User: The target is a thioesterase domain-containing protein from Petrosaviidae, and the binder is a 91-residue miniprotein.
Target sequence: MATPSEQQQQVCVAKTKGFFERLGQPIPIAAELPGFYSDLLRSCLKADRIECGRIICSFVVNHAFTNHYNTLHGGAVGCLADAVTMACAKSVAGDVELFVGETSTAYLSASRMNEEVEIDGRVVRKGRRVIVTSVEFRIKKTRRLLYTNHSTLYIMPAAKL
Starting binder sequence: GKLRVLGVVAFRLERGYAKISMIVLLEDPKKELQMTRLIDPSKSVDEIVEEILKRNKKALERLFGKEMDYEEVLEELREEMKKVLEKFLNS

Here is the predicted structure of the unmutated complex.
């Protein structure tokens, strides 16, 4: 039997699952022109674990997202971190309006074409108006740390119902 | 390794905020920190720099590792960030 707090956590997790399902939704023809890259990238994320405050995804580096050095494009890393960050925030705060105040991404090591990358996102802190997240990218097989991201999100006051 | 700080001042947003993007590059080993932050441009450059250093302390520690004089690198970062912010906020 779920307590009221557990019921709210279940609702947040359910909304987070919906967020990932919508990442694969069909894109209108007009949106398939400029901007298509970020939507295609997000559709390649696979959510492996969705829990309150913890989101783990997988991503296989493919040709569409590599630079001419055959490593994962820096912009793609940013987009992936942002997607997992937003999923983390929704898993603890639900469907509230969120606003990124700061995001920092450290590029420690490159990932190459065909490598499977684990993206492990966590809520580090949740306050009344702020959520702090941490995202780590690792080669799934070797656990080699590739990138880290830390973001601070602000929760906009909800309009009254 | 050698540090370089690059900055890009983004377009001003609603309510007078600015979006600042900055890159800290390390050479040998090659590592990079990319950061985007909403700043209040009425704050002093010193305040903005210290907030950036404080918020990124863990990432900076990972980037510098055991191979660098951390205290001297922090001071170099502080000075380079001040130069970049002053240049881009005044352009």
């Amino acid at each position: 039997m779920a307590t009221p707090s557990e019921q709210q956590q279940q609702v947040c997790v359910a909304k987070t699952k919906g967020f990932f399902e919508r990442l694969g939704q069909p894109i209108p023809i007009a949106a398939e022109l400029p901007g298509f890259y970020s939507d295609l990238l997000r559709s390649c994320l696979k959510a492996d674990r969705i829990e309150c405050g913890r989101i783990i995804c997988s991503f296989v580096v493919n040709h569409a997202f590599t630079n001419h050095y055959n490593t994962l494009h820096g912009g793609a890393v940013g987009c992936l971190a942002d997607a997992v960050t937003m999923a983390c925030a929704k898993s603890v705060a639900g469907d509230v309006e969120l606003f990124v105040g700061e995001t920092s991404t450290a590029y420690l090591s490159a990932s190459r074409m065909n490598e499977e990358v684990e993206i492990d996102g966590r809520v580090v802190r949740k306050g009344r108006r702020v959520i702090v997240t941490s995202v780590e990218f690792r080669i799934k097989k070797t656990r080699r740390l590739l990138y880290t991201n830390h973001s601070t999100l602000y929760i906009m006051p909800a309009a009254k119902l | 390794g050698k540090l370089r700080v690059l900055g890009v001042v983004a377009f001003r947003l609603e309510r007078g905020y600015a979006k600042i993007s900055m890159i800290v590059l390390l050479e040998d080993p090659k590592k990079e920190l990319q950061m985007t932050r909403l700043i209040d441009p009425s704050k002093s450059v010193d305040e903005i720099v210290e907030e950036i250093l404080k918020r990124n302390k863990k990432a900076l520690e990972r980037l510098f590792g055991k191979e660098m004089d951390y205290e001297e690198v922090l001071e170099e970062l502080r000075e380079e960030m001040k130069k970049v912010l002053e240049k881009f906020l005044n352009s």
Structures and outcomes alike are computed here: what is reported is a predicted shift in binding, not one measured in a laboratory. The first candidate carries one replacement in the binder's third strand, Leu33→Tyr. How does it fare?

Reply: It is predicted to boost binding, so Tyr33 joins the parent sequence. Leu33 rests against the target's Ala106, whereas Tyr33 lies against the target's Ser104. A hydrogen bond from the binder's Asn56 to Ser104 disappears, yet the candidate still comes out ahead. A likely reason is that tyrosine pairs an aromatic ring with a polar hydroxyl, which suits a surface where alanine and serine sit close together.

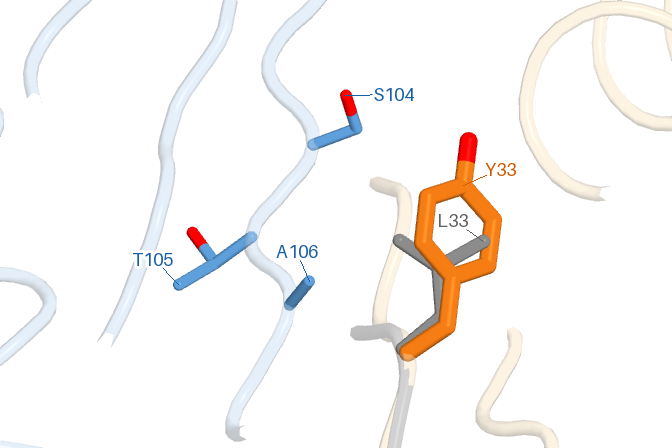
Leu33→Tyr in the binder, with the old side chain in gray, the new one in orange and the target's Ser104, Thr105 and Ala106 in blue. Only one of the repeated predictions is pictured each time, with dashes for its possible hydrogen bonds; the text counts only contacts that most of the models share.

User: The next candidate has two replacements, Lys19→Asn in the second strand and Glu32→Asp in the third. What happens?

Reply: Predicted binding is strongly diminished, and the parent sequence stays as it is. Before the change, Lys19 only grazes the target's Val100, while Glu32 lies against the target's Tyr107 and forms backbone hydrogen bonds with it. Afterwards the model finds no reliable placement for the binder, so the new contacts can't be read. Both new side chains are shorter than the old ones, which may cost reach, but the pair doesn't show which replacement matters more.

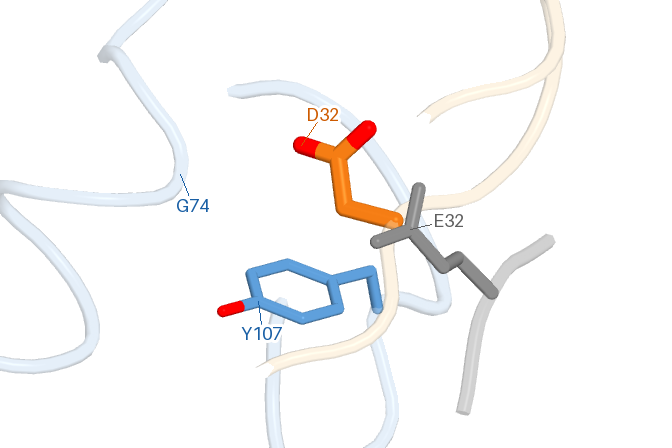
Glu32→Asp in the binder, shown with the target's Gly74 and Tyr107.

User: Now Met35→Arg and Leu38→His together, both in the third strand. Does the pair help or hurt?

Reply: It hurts: this candidate is predicted to diminish binding by a wide margin, and neither replacement is kept. Met35 sits against the target's Glu102 and Ser104. Leu38 covers the target's Phe99 and Gly101, with a backbone hydrogen bond to Gly101. The variant has no dependable pose. One plausible inference is that polar histidine is a poorer partner for Phe99 than greasy leucine, though Arg35 arrives at the same time and its share can't be separated.

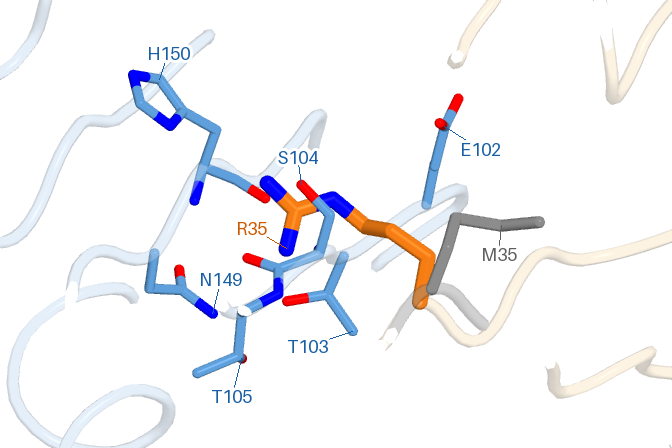
Met35→Arg in the binder, laid onto the parent's pose, with the target's Glu102, Thr103, Ser104, Thr105, Asn149 and His150.

User: Take Met35→Arg again, this time with Glu75→Lys in the second helix. What is the result?

Reply: This candidate is predicted to boost binding, and both replacements enter the parent sequence. Arg35 keeps methionine's contacts with the target's Glu102 and Ser104 and adds a salt bridge to Glu102. Position 75 has no steady target contact before or after. The binder also shifts slightly, bringing its Tyr17 against the target's Phe99. Opposite charges meeting at Glu102 probably help, but the two replacements came together, so Arg35 can't claim all the credit.

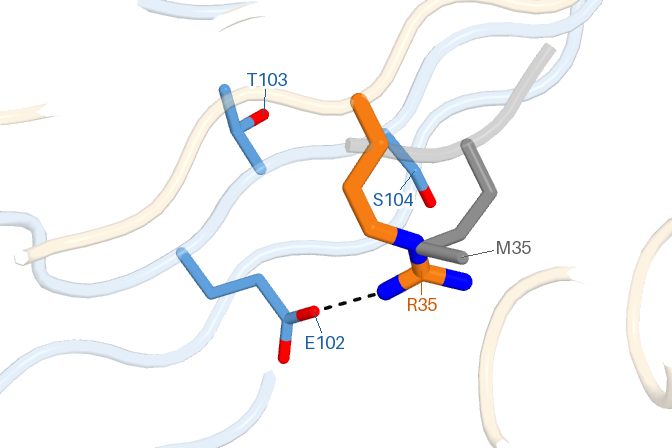
Met35→Arg in the binder, beside the target's Glu102, Thr103 and Ser104.

User: Back to the second strand, with Lys19→Phe alone. How does that turn out?

Reply: Predicted binding falls sharply, so Lys19 stays. In the current parent sequence, its side chain hydrogen-bonds to the backbone of the target's Val100. With Phe19 the model no longer settles on a trustworthy pose. Phenylalanine's side chain cannot make a hydrogen bond of that kind, which probably contributes to the loss.

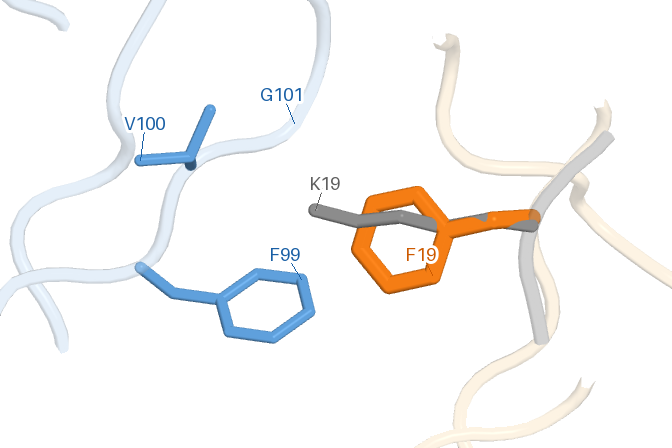
Lys19→Phe in the binder, laid onto the parent's pose, near the target's Phe99, Val100 and Gly101.

User: What about Tyr33→Leu, which restores the starting residue at that position?

Reply: It is predicted to diminish binding severely, and Tyr33 is retained. In the parent sequence Tyr33 now hydrogen-bonds to the target's Ser104 and lies against Ser104, Thr105 and Ala106. The leucine variant yields no clear pose. Leucine can cover Ala106 but has no polar group to offer Ser104, a reasonable explanation for the drop. Because this is a single replacement, the preference for tyrosine over leucine here is well isolated.

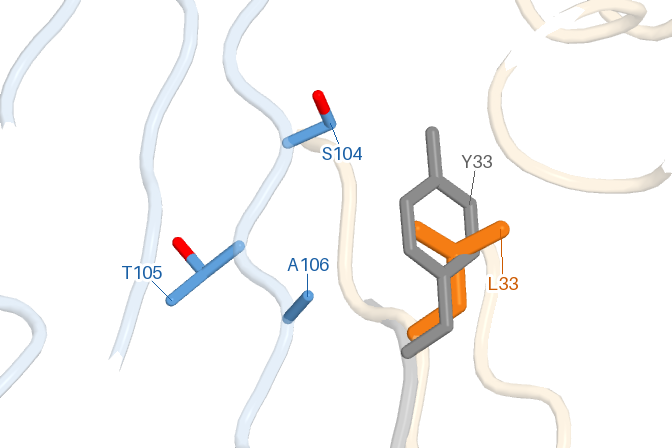
Tyr33→Leu in the binder, laid onto the parent's pose, with the target's Ser104, Thr105 and Ala106.

User: Then Glu14→Met, in the first strand. Does a residue there matter?

Reply: According to the prediction, yes: binding is greatly diminished, and Glu14 remains. Neither Glu14 nor Met14 has a steady contact with the target, so the effect is indirect. The binder shifts, Tyr33 loses its contact with the target's Ala106, and Arg35 comes away from Glu102 and Ser104. New contacts, Lys19 with Gly101 and Leu38 with Tyr154, don't make up for this. Why position 14 moves the binder isn't clear from the contacts.

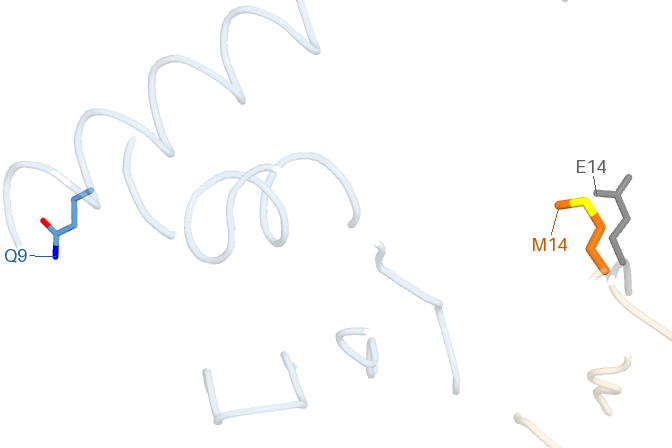
Glu14→Met in the binder, with the target's Gln9 nearby.

User: The following candidate joins Glu32→Pro and Thr36→Ser, both in the third strand. What does the model say?

Reply: Binding is predicted to be much weaker, and the parent sequence is unchanged. Glu32 has backbone hydrogen bonds with the target's Tyr107, and Thr36 has one with the target's Thr103. No convincing pose survives the double replacement. Proline generally fits badly inside a hydrogen-bonded strand, so it is the likelier culprit, although the serine was never tried separately.

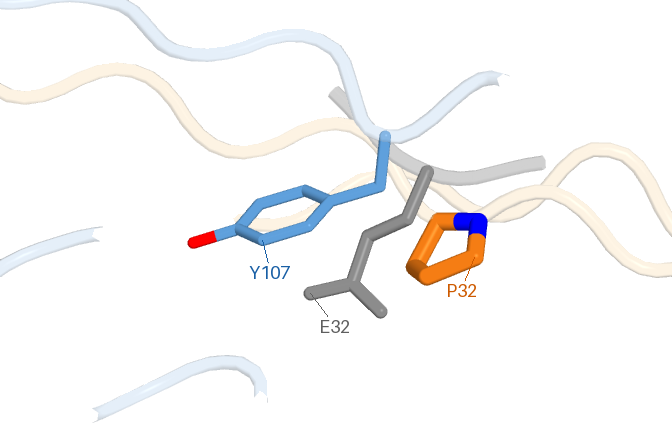
Glu32→Pro in the binder, laid onto the parent's pose, beside the target's Tyr107.

User: Next come Phe11→Leu in the first strand and Arg15→Ile in the loop after it. Where does that lead?

Reply: To a large predicted loss of binding, with neither replacement adopted. Phe11 has no steady contact with the target, but Arg15 forms a salt bridge with the target's Glu97. The variant's placement is too uncertain to interpret. Isoleucine carries no charge and so cannot replace that salt bridge, which may explain part of the loss; what Leu11 adds is unknown.

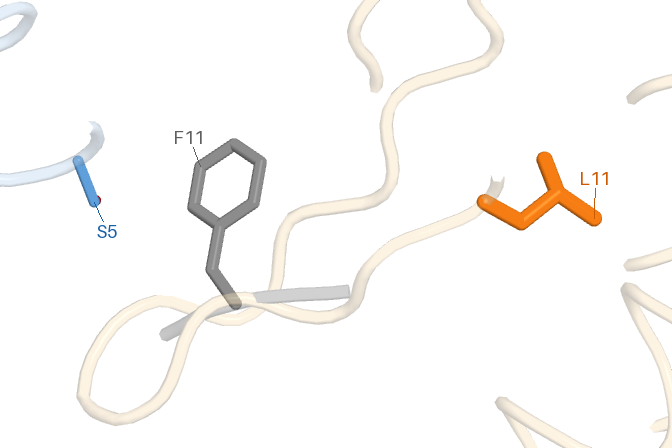
Phe11→Leu in the binder, laid onto the parent's pose, near the target's Ser5.

User: Suppose Arg15 becomes Gln instead, alongside Gln34→Val in the third strand. Is that any different?

Reply: No, this candidate too is predicted to diminish binding heavily, and the parent sequence holds. Glutamine is polar but uncharged, so the salt bridge to the target's Glu97 is again unavailable. Gln34 meets the target's Thr105 through a backbone hydrogen bond, which doesn't by itself explain why valine would be unwelcome. Once more there is no firm pose, and the two effects remain tangled.

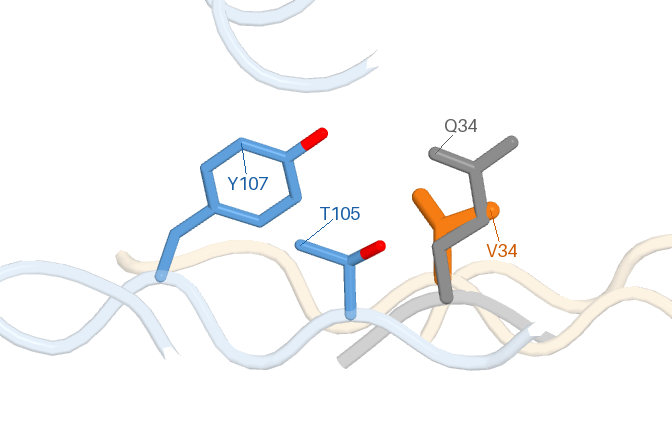
Gln34→Val in the binder, laid onto the parent's pose, with the target's Thr105 and Tyr107.

User: And Tyr33→Leu with Arg35→Met, which brings back the starting residues at both positions?

Reply: The pair is predicted to diminish binding greatly, so Tyr33 and Arg35 stay. This time some contacts can be read, in a different pose. Leu33 touches only the target's Ala106, without tyrosine's hydrogen bond to Ser104. Met35 has just a faint contact with Thr103 and Ser104, and the salt bridge to Glu102 is gone. Losing both polar partners is a sensible explanation, and leucine at 33 is already unfavorable alone.

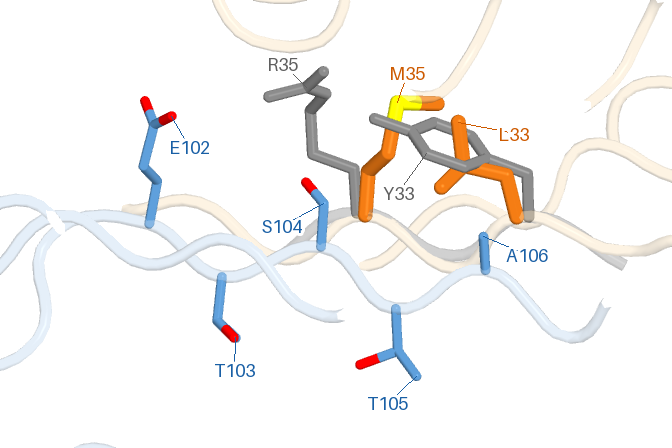
Tyr33→Leu and Arg35→Met in the binder, with the target's Glu102, Thr103, Ser104, Thr105 and Ala106.

User: Now two valines in the third strand, Thr36→Val and Leu38→Val. What follows?

Reply: Predicted binding drops steeply, and both original residues are kept. Thr36 has its backbone hydrogen bond with the target's Thr103; Leu38 has one with Gly101 and also covers Phe99. The model gives no dependable pose for the variant. Valine is smaller than leucine and may cover Phe99 less well, but Val36 could be contributing too.

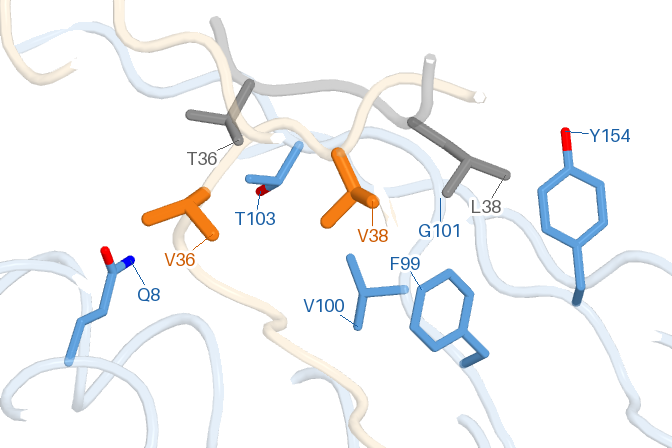
Thr36→Val and Leu38→Val in the binder, laid onto the parent's pose, with the target's Gln8, Phe99, Val100, Gly101, Thr103 and Tyr154.

User: Consider Glu32→Trp and Arg35→His together, again in the third strand. What is predicted?

Reply: A boost to binding, and both replacements are carried into the parent sequence. Trp32 keeps the backbone hydrogen bonds with the target's Tyr107 and still lies against it. His35 gives up arginine's salt bridge with Glu102 but stays in contact with that residue and gains a hydrogen bond to Ser104. The binder shifts a little. A large aromatic side chain facing Tyr107 is a natural fit, though the gain belongs to the pair, not to either residue alone.

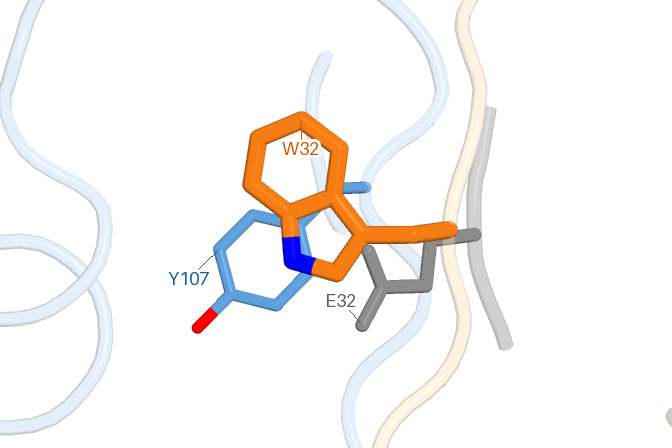
Glu32→Trp in the binder, beside the target's Tyr107.

User: With those in place, try Glu14→His in the first strand and Gln34→Tyr in the third. How does it compare?

Reply: It compares badly: binding is predicted to be far weaker, and neither replacement is kept. Position 14 still has no steady target contact, and Tyr34 preserves the backbone hydrogen bond with the target's Thr105. The visible loss is elsewhere, where Lys19 no longer hydrogen-bonds to the backbone of Val100. That alone hardly accounts for so large a drop, and the contacts don't say which replacement causes it.

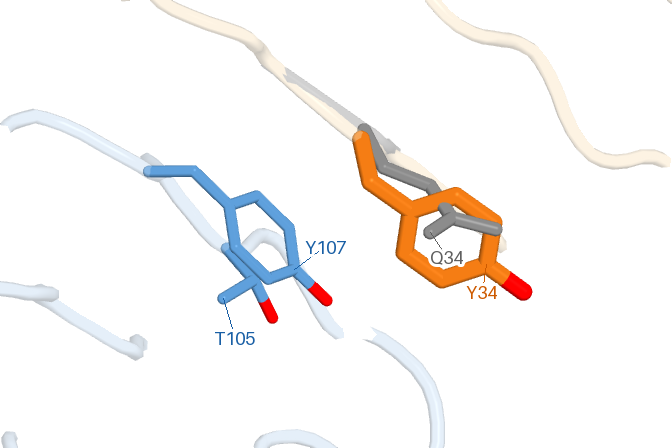
Gln34→Tyr in the binder, with the target's Thr105 and Tyr107.

User: One more candidate: Tyr33→Phe with His35→Gly. What becomes of it?

Reply: It is predicted to diminish binding markedly, leaving the parent sequence as it was. Phe33 still touches the target's Ser104, but the hydrogen bond and the contacts with Thr105 and Ala106 are lost. Gly35 barely reaches Thr103 and Ser104. The binder shifts, and its Arg62 and Leu63 gain contact with Leu108, without rescuing the result. Phenylalanine lacks tyrosine's hydroxyl and glycine has no side chain to interact, so both may contribute.

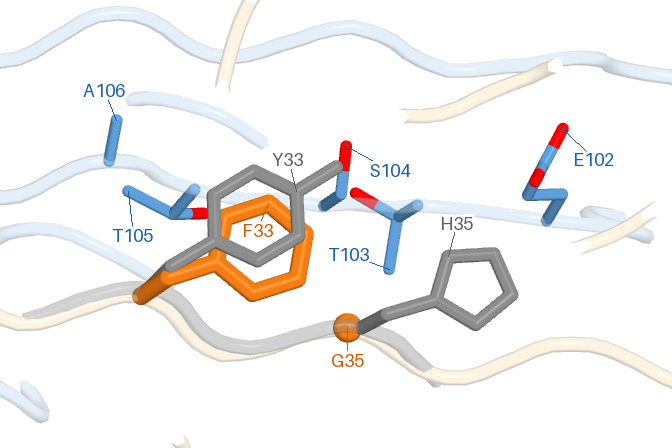
Tyr33→Phe and His35→Gly in the binder, with the target's Glu102, Thr103, Ser104, Thr105 and Ala106.

User: Which design finishes as the overall best?

Reply: The one carrying Glu32→Trp, Leu33→Tyr, Met35→His and Glu75→Lys. Its predicted binding is far better than the starting design's, and its modelled interface is confident.
Final binder sequence: GKLRVLGVVAFRLERGYAKISMIVLLEDPKKWYQHTRLIDPSKSVDEIVEEILKRNKKALERLFGKEMDYEEVLKELREEMKKVLEKFLNS

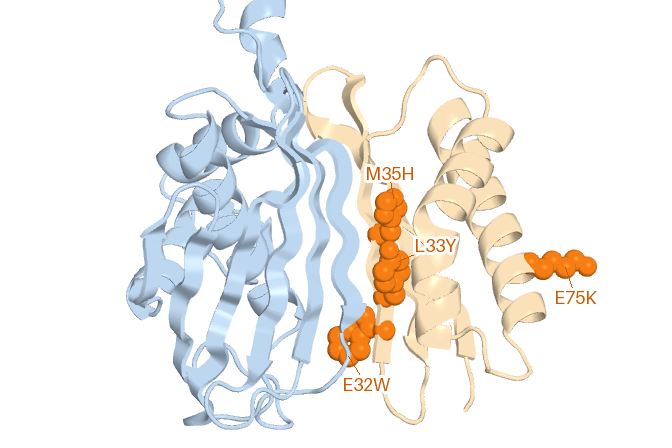
The whole final complex, with the target in pale blue, the binder in pale orange and the side chains that differ from the start as orange spheres.

User: So what does this target want from a binder?

Reply: The predictions favor a third strand that pairs with the target's stretch from Phe99 to Tyr107, with backbone hydrogen bonds from positions 32, 34, 36 and 38. Position 33 wants tyrosine, aromatic and polar at once; leucine does worse even alone, and phenylalanine fails in a pair. Position 35 favors a side chain that can engage Glu102 and Ser104: arginine and then histidine appear in improved pairs, while methionine and glycine appear in poor ones. Tryptophan suits position 32, opposite Tyr107, whereas aspartate and proline come with losses. Leucine looks best at 38, against Phe99.

Around that strand, keep Lys19 for Val100 and a positive charge at 15 for Glu97, though the evidence at 15 comes only from pairs. Arg37 and Arg55 both form salt bridges with Glu102 in the final model, but neither was varied. Avoid changing Glu14 merely because it touches nothing: methionine there is costly by itself. Gln34 and Thr36 are also safer left alone, with the caution that their replacements were only ever tried in company.